Designing a minibinder for a Eubacteriales spore coat protein

How does a binder cover a surface where oily and charged side chains lie side by side? Burying hydrocarbon is favorable, but a charged group that loses its water needs a partner in return. A largely helical site on a spore coat protein from Eubacteriales poses this problem to an 80-residue minibinder.

Target sequence: MKSGSITPSEMVCLHEILNLKNTCAVKSSALETLVSDQRLQKILEQDVASSKQQLQDIKNVLSQTNTVT

Starting binder: SPEEAAKILIEIFKEFKGNPSEKIKKGLKILKKKKKKRKEKLKGNKELQKLAERVMKQLTIDVQLDILIKEGFLEWLKKQ

A model of the two together, with the target as the first chain:
Amino acid sequence: MKSGSITPSEMVCLHEILNLKNTCAVKSSALETLVSDQRLQKILEQDVASSKQQLQDIKNVLSQTNTVT
Amino acid sequence: SPEEAAKILIEIFKEFKGNPSEKIKKGLKILKKKKKKRKEKLKGNKELQKLAERVMKQLTIDVQLDILIKEGFLEWLKKQ
């Protein structure tokens, strides 16, 4: 795994994706607590769970490269 | 699947606003441009492309949910 080979442009791109996904995950979590529609509940549950994993994956990559030394 | 979820969200949008497909189309078009731009920025790193692709693929659902919220969906739910 080439964890230390991320370029500054790639890091900026990952930060943009992280910010967008985090904002969306907060909104999905808020909706999850308010909905009674079973179709929407399933979608939100899956979206929140996937978002947690994706956010952690992005943060892990950024954490590994933020100390480019 | 993200594709099945997107179809269900369109149905929910119709129940909420009647026919919100134009705003969904605009939002998805913007997301498609961002996906293309980000894919180009990451083309030299296949592992990052795979990660970004997974995230961006699910953002289709997130964009639709964001539009629901902006159109007052949370306020509508509180009145239910």

All structures and outcomes here are computed predictions, and none has been measured. Each candidate is made from, and compared with, the best design so far, called the reference. Mutations always refer to the binder.

What does I10K/Q58S do to the starting design? Ile10 in helix 1 has no steady target contact, while Gln58 in helix 3 hydrogen-bonds to target Asp47 and Gln54. The candidate ranks better and becomes the reference. Ser58 bonds to target Lys21 and Gln54, and binder Leu59 gains contact with target Cys24. A small polar group may fit this spot more easily, although Lys10, still off the interface, could contribute.

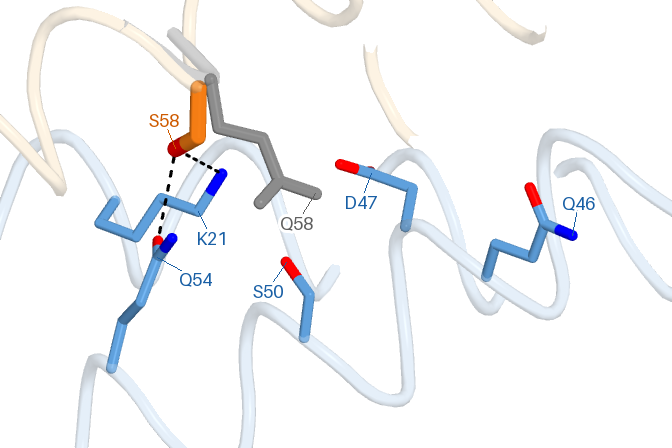
Q58S near target Lys21, Asp47 and Gln54, with the old side chain gray, the new one orange and target residues blue. Here and below, any dashes link polar atoms that lie close in one sampled model; the description keeps to bonds found in a majority of the models.

How does L42N/L65F fare? Leu42 in helix 2 rests against target Glu10 and Cys13, and Leu65 in helix 3 against target Leu44. It ranks far worse and is dropped. Asn42 keeps only Cys13, while Phe65 reaches target Leu31, Leu40, Ile43 and Leu44. Lost packing around helix 2, crowding by the ring, or both may be responsible.

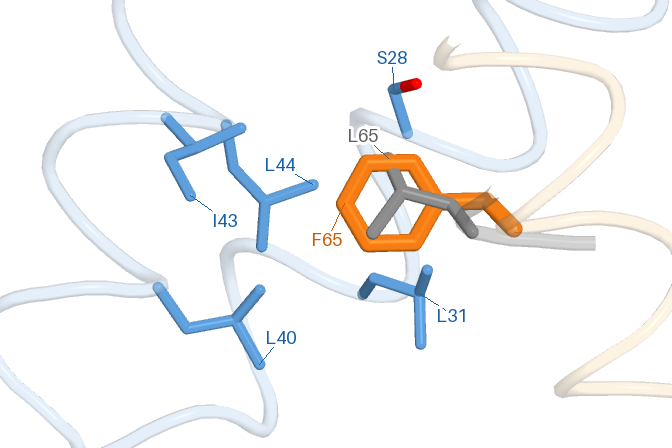
L65F among target Leu31, Leu40, Ile43 and Leu44.

What about removing two charges with R38A/D62N? Arg38 in helix 2 touches target Cys13 and Ile17 and pairs with Glu16. Asp62 in helix 3 pairs with target Lys21, touches Cys24 and hydrogen-bonds to Ser28, close to the like charge of Asp47. The mutations are expected to help, and both are kept. Ala38 hardly reaches the target, while Asn62 retains Cys24 and hydrogen-bonds to both Lys21 and Asp47. Trading repulsion for a hydrogen bond is a plausible reason, though neither mutation is tested alone.

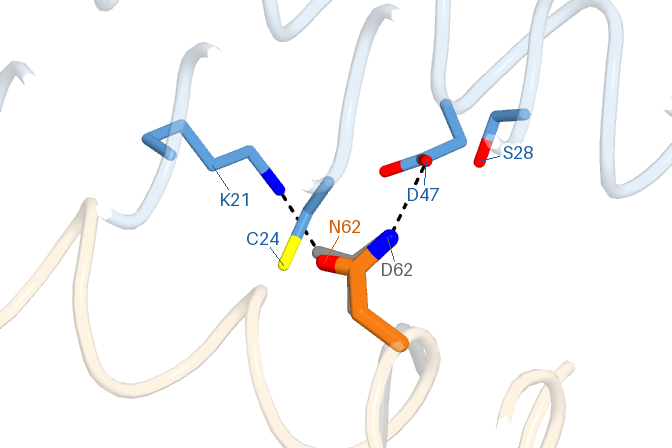
D62N beside target Lys21, Cys24, Ser28 and Asp47.

What follows from E3D/M56L? Glu3 in helix 1 makes no lasting contact, and Met56 in helix 3 lies against target Ile17. The candidate ranks about the same, so the reference stands. Asp3 stays off the interface and Leu56 still meets Ile17, suggesting that either hydrophobic side chain serves there.

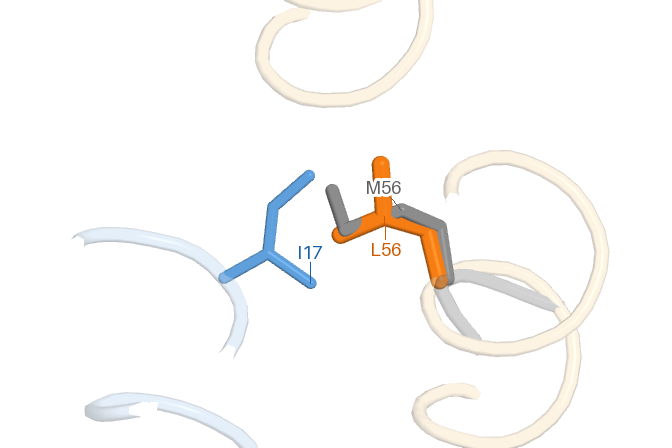
M56L next to target Ile17.

How does K36E/K41I, in helix 2, compare? Lys36 has no regular target partner, while Lys41 touches target Cys13 and forms a salt bridge with Glu16. The ranking is essentially unchanged, and neither mutation is kept. Ile41 lies against target Ser9 and Cys13, and Glu36 finds no partner. The bridge may be worth little, or the new packing may offset its loss.

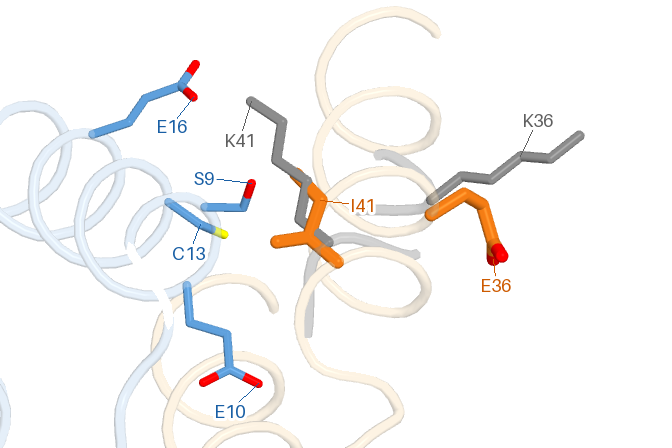
K36E/K41I with target Ser9, Glu10, Cys13 and Glu16.

What happens with L51Y/R54Q in helix 3? Leu51 contacts target Asp57 and Ile58, and Arg54 makes a salt bridge to that same aspartate. The pair is expected to hurt and is set aside. Tyr51 meets target Gln54 and Asp57 but leaves Ile58, while the new glutamine only grazes target Gln54. Giving up a hydrophobic contact and a charge pair together probably accounts for the decline.

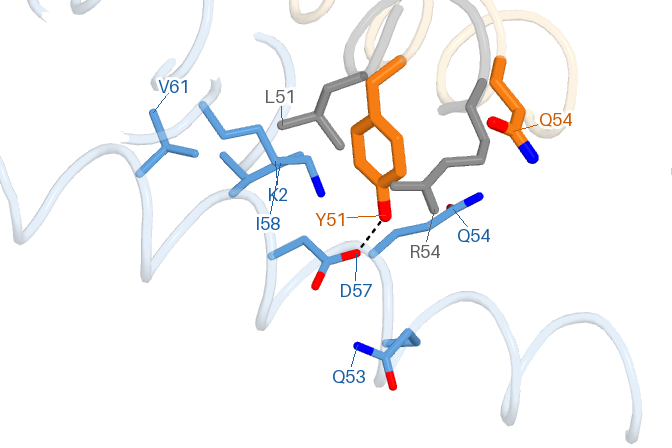
L51Y/R54Q near target Gln54, Asp57 and Ile58.

Where does K34Y/K41I/N62G land? Lys34 in helix 2 brushes target Leu20, Lys41 meets target Cys13 and Glu16, and Asn62 links target Lys21 and Asp47. It ranks far below the reference, which stays. Tyr34 settles against Leu20 and Ile41 against target Ser9, Glu10 and Cys13, but Gly62 loses both hydrogen bonds. Since K41I is tolerated in an earlier candidate, suspicion falls mainly on the glycine, without clearing Tyr34.

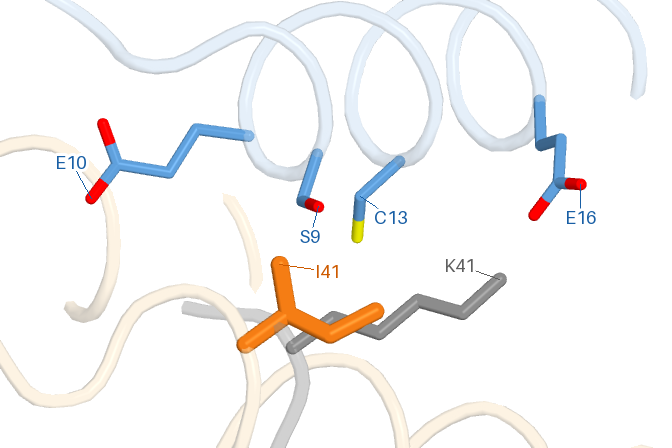
K41I beside target Ser9, Glu10, Cys13 and Glu16.

What does L74Q/L77F do in helix 4? Leu74 lies against target Leu31 and Leu34, whereas Leu77 has no stable contact. The candidate ranks worse and is not kept. Neither new residue engages the target, and binder Phe73 loses target Leu40 as binder Leu68 picks it up. The likely cost is weaker hydrophobic anchoring of helix 4.

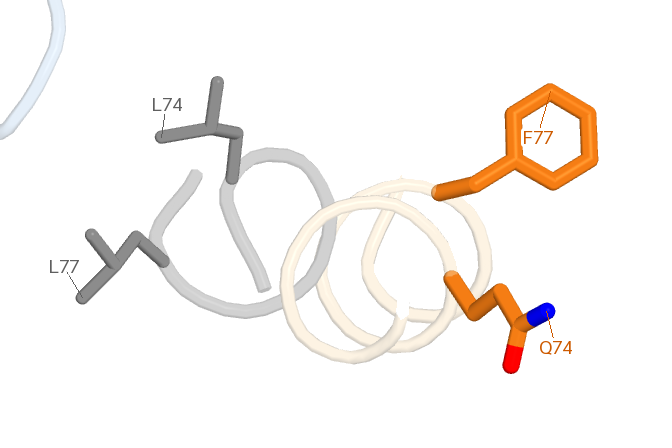
L74Q/L77F, with the old binder laid onto the new pose and no target residue near enough to draw.

And S58N/N62G? Ser58 hydrogen-bonds to target Lys21 and Gln54, and Asn62 to target Lys21 and Asp47. These mutations are expected to hurt greatly and are discarded. Asn58 and Gly62 make only glancing contacts, and salt bridges to target Arg39 and Glu16 disappear elsewhere. Dismantling the polar network around Lys21 appears to unsettle the wider interface.

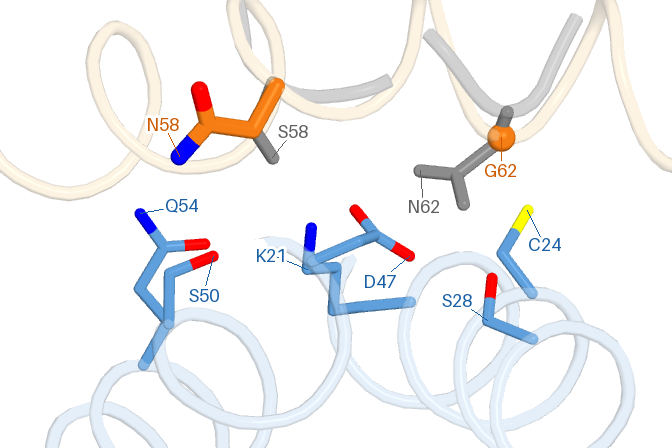
S58N/N62G with target Lys21, Cys24, Asp47 and Gln54.

How does E15S/K41P/N62G rank? Glu15, in a loop, pairs with target Arg39, Lys41 meets target Cys13 and Glu16, and Asn62 bonds to target Lys21 and Asp47. It ranks far worse, leaving the reference in place. Both salt bridges and both hydrogen bonds go, although Pro41 touches target Ser9 and Cys13. Proline and glycine also tend to destabilize helices, so several causes may add up.

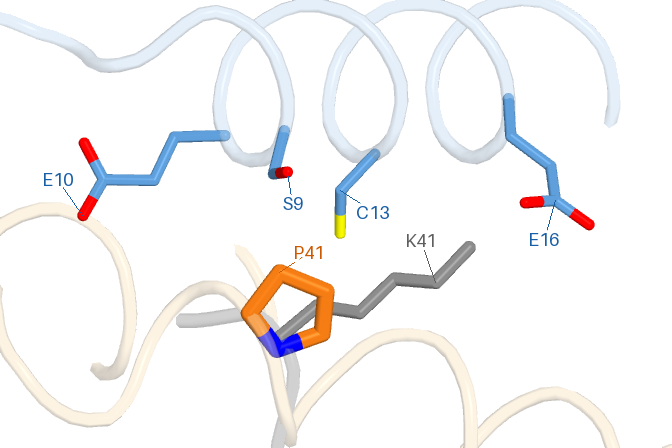
K41P near target Ser9, Cys13 and Glu16.

What comes of two aromatic rings, L59W/L65Y? In helix 3, Leu59 sits against target Leu20, Lys21 and Cys24, and Leu65 against target Leu44. The candidate ranks far worse and is dropped. Trp59 contacts target Ile17 and Leu20, Tyr65 adds target Leu31, and binder Ser58 loses its bond to target Gln54. The rings may be too bulky for these positions, which would also fit the result with Phe65.

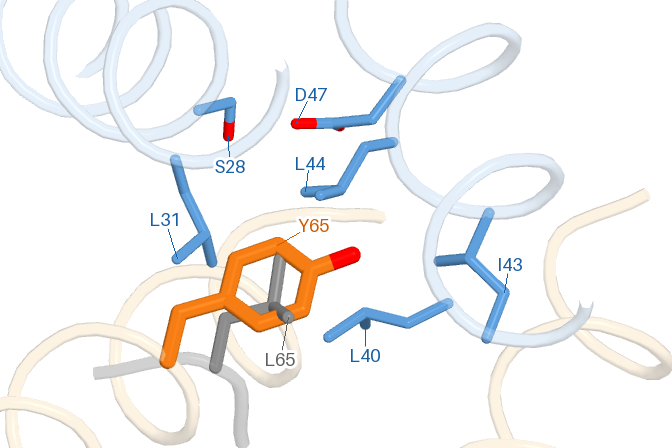
L65Y among target Leu31, Leu40, Ile43 and Leu44.

What if two side chains in helix 3 grow, as in A52L/N62Q? Ala52 skims target Ile17, and Asn62 bonds to target Lys21 and Asp47 while touching Cys24. This is expected to hurt, so the reference holds. Leu52 packs against Ile17, and Gln62 keeps the old partners and adds a bond to target Ser51. However, binder Val55, Met56 and Ser58 each lose a contact, so the added bulk may displace its neighbors.

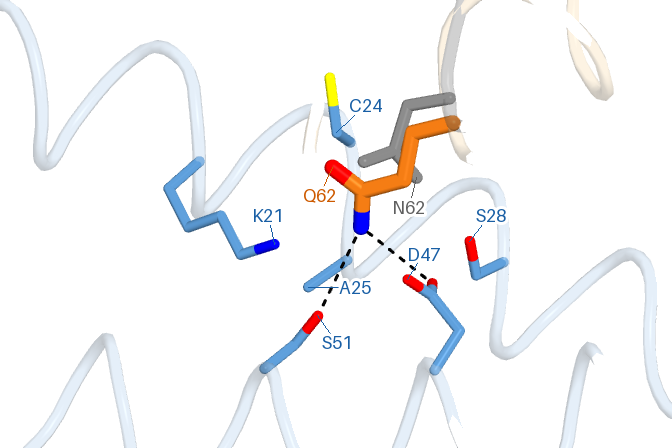
N62Q beside target Lys21, Cys24, Asp47 and Ser51.

How does L9V/L59G/I61M turn out? Leu9 in helix 1 rests on target Ile43, which Ile61 in helix 3 just brushes, and Leu59 covers target Leu20, Lys21 and Cys24. It ranks far worse and goes no further. Val9 only grazes target Leu40, Met61 meets target Asp47, and Gly59 holds no contact. Stripping away the central leucine is a likely cause, though the other mutations may share the blame.

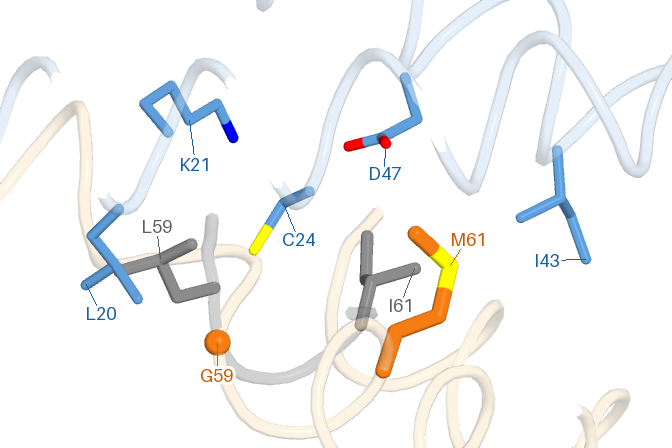
L59G/I61M with target Leu20, Lys21, Cys24, Ile43 and Asp47.

What about exchanging polar and oily character with M56S/S58L? Met56 touches target Ile17, and Ser58 bonds to target Lys21 and Gln54. The exchange is expected to hurt badly and is not adopted. Ser56 leaves Ile17, while Leu58 sits loosely among polar residues, its side chain unable to hydrogen-bond. Each position seems to receive chemistry unsuited to its surroundings.

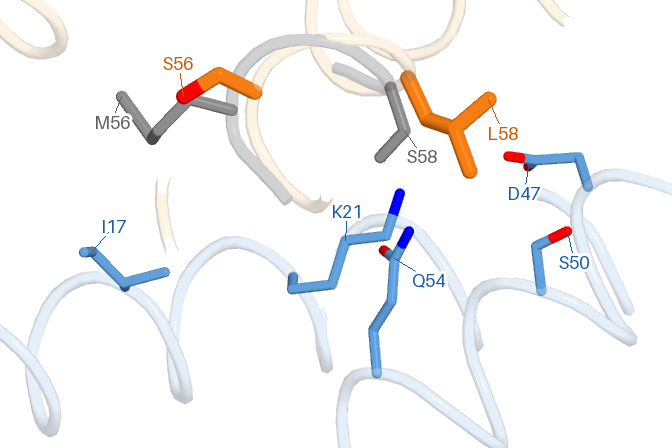
M56S/S58L near target Ile17, Lys21, Asp47 and Gln54.

Where does A5G/I12Q/G44Y land? In helix 1, Ala5 touches target Ile43 and Ile12 touches target Arg39 and Leu40, while the loop residue Gly44 skims target Glu10. The candidate ranks better and becomes the reference. Gln12 makes a hydrogen bond with Arg39 that involves the backbone, whereas Gly5 and Tyr44 scarcely touch the target. Binder Phe13 and Leu77 gain target Asp37 and binder Ile61 gains Ile43, but other contacts go, including binder Glu15's salt bridge and Leu65's packing. A modest resettling may be responsible, but the contacts single out no mutation.

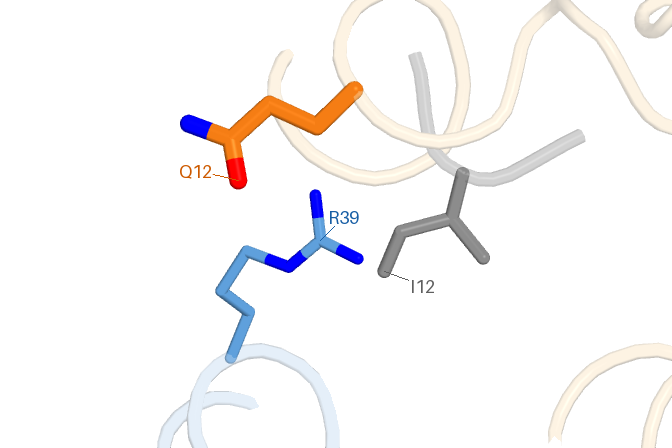
I12Q beside target Arg39, with the old binder laid onto the new pose.

What does Q12I/N62G do to this reference? Gln12 bonds to target Arg39, and Asn62 to target Lys21 and Asp47. It ranks worse and is set aside. Ile12 regains Arg39 and target Leu40, the contacts with target Asp37 vanish, and Gly62 merely brushes target Cys24. Every candidate with Gly62 has lost ground, which points toward the missing asparagine, although that mutation never appears alone.

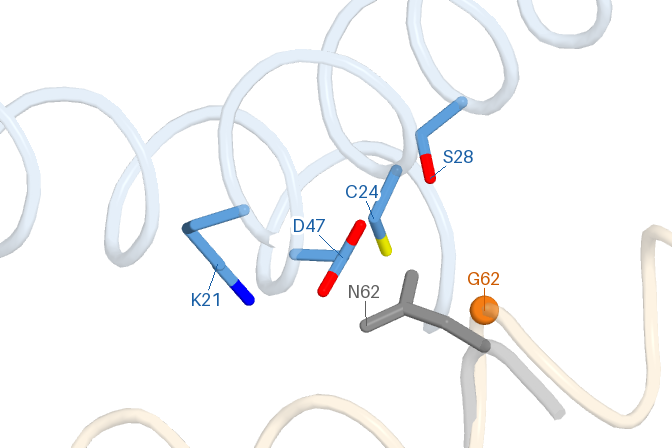
N62G with target Lys21, Cys24, Ser28 and Asp47.

How does L59W/D66Q fare? Leu59 covers target Leu20, Lys21 and Cys24, and Asp66, further along helix 3, forms a salt bridge with target Lys27. The candidate ranks far worse, and the reference remains. The binder shifts on the target, and Trp59 loses Lys21. Gln66 bonds to target Ser28 and the Cys24 backbone and touches target Lys27 and Leu31, but cannot replace the charge pair. Tryptophan may again be too large, with the lost bridge a possible further cost.

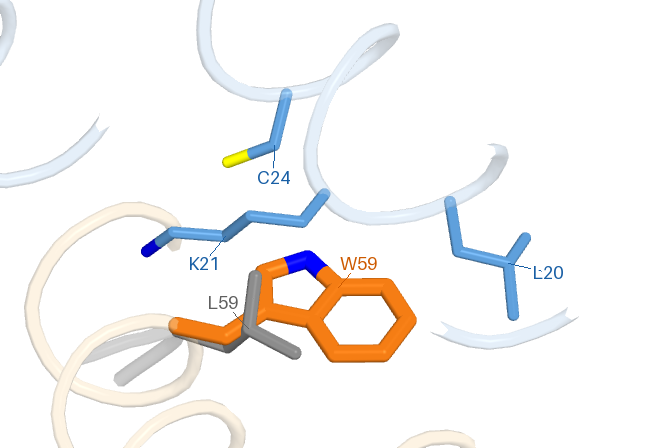
L59W against target Leu20, Lys21 and Cys24.

Which design comes out on top? It carries A5G/I10K/I12Q/R38A/G44Y/Q58S/D62N, ranks far better than the start, and has a confidently predicted interface.

Final binder: SPEEGAKILKEQFKEFKGNPSEKIKKGLKILKKKKKKAKEKLKYNKELQKLAERVMKSLTINVQLDILIKEGFLEWLKKQ

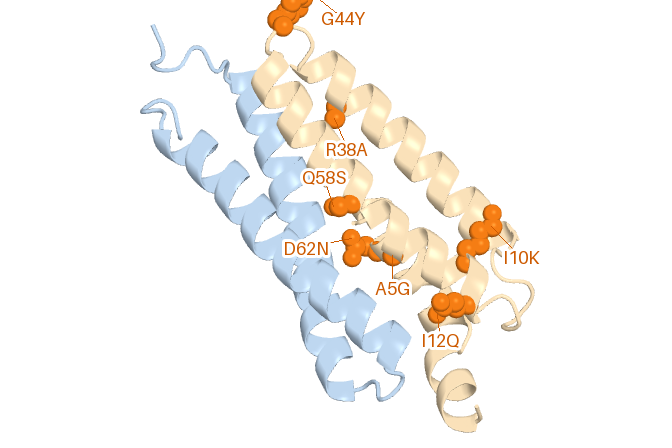
The final complex, with the target pale blue, the binder pale orange and side chains that differ from the start as orange spheres.

What, then, does this target want from a binder? The predictions favor an interface built along helix 3, with compact, neutral hydrogen-bonding groups at its center: Ser58 and Asn62, serving target Lys21, Asp47 and Gln54. Around them they favor aliphatic packing by binder Leu42, Leu48, Leu51, Val55, Leu59 and Ile69, with methionine or leucine at 56. Binder Arg54 and Asp66 supply opposite charges to target Asp57 and Lys27. In helix 1, Ile8 and Leu9 cover target Ile43, while Gln12 and Phe13 meet target Arg39.

Because the mutations come in groups, the cautions are inferences. The predictions disfavor glycine at binder positions 59 and 62, aromatic rings at 51, 59 and 65, larger side chains at 58, an acid or a longer amide at 62, and polar replacements at 42, 56 and 74. On this surface, a side chain that fits without disturbing its neighbors is expected to do more than one that simply touches more of the target.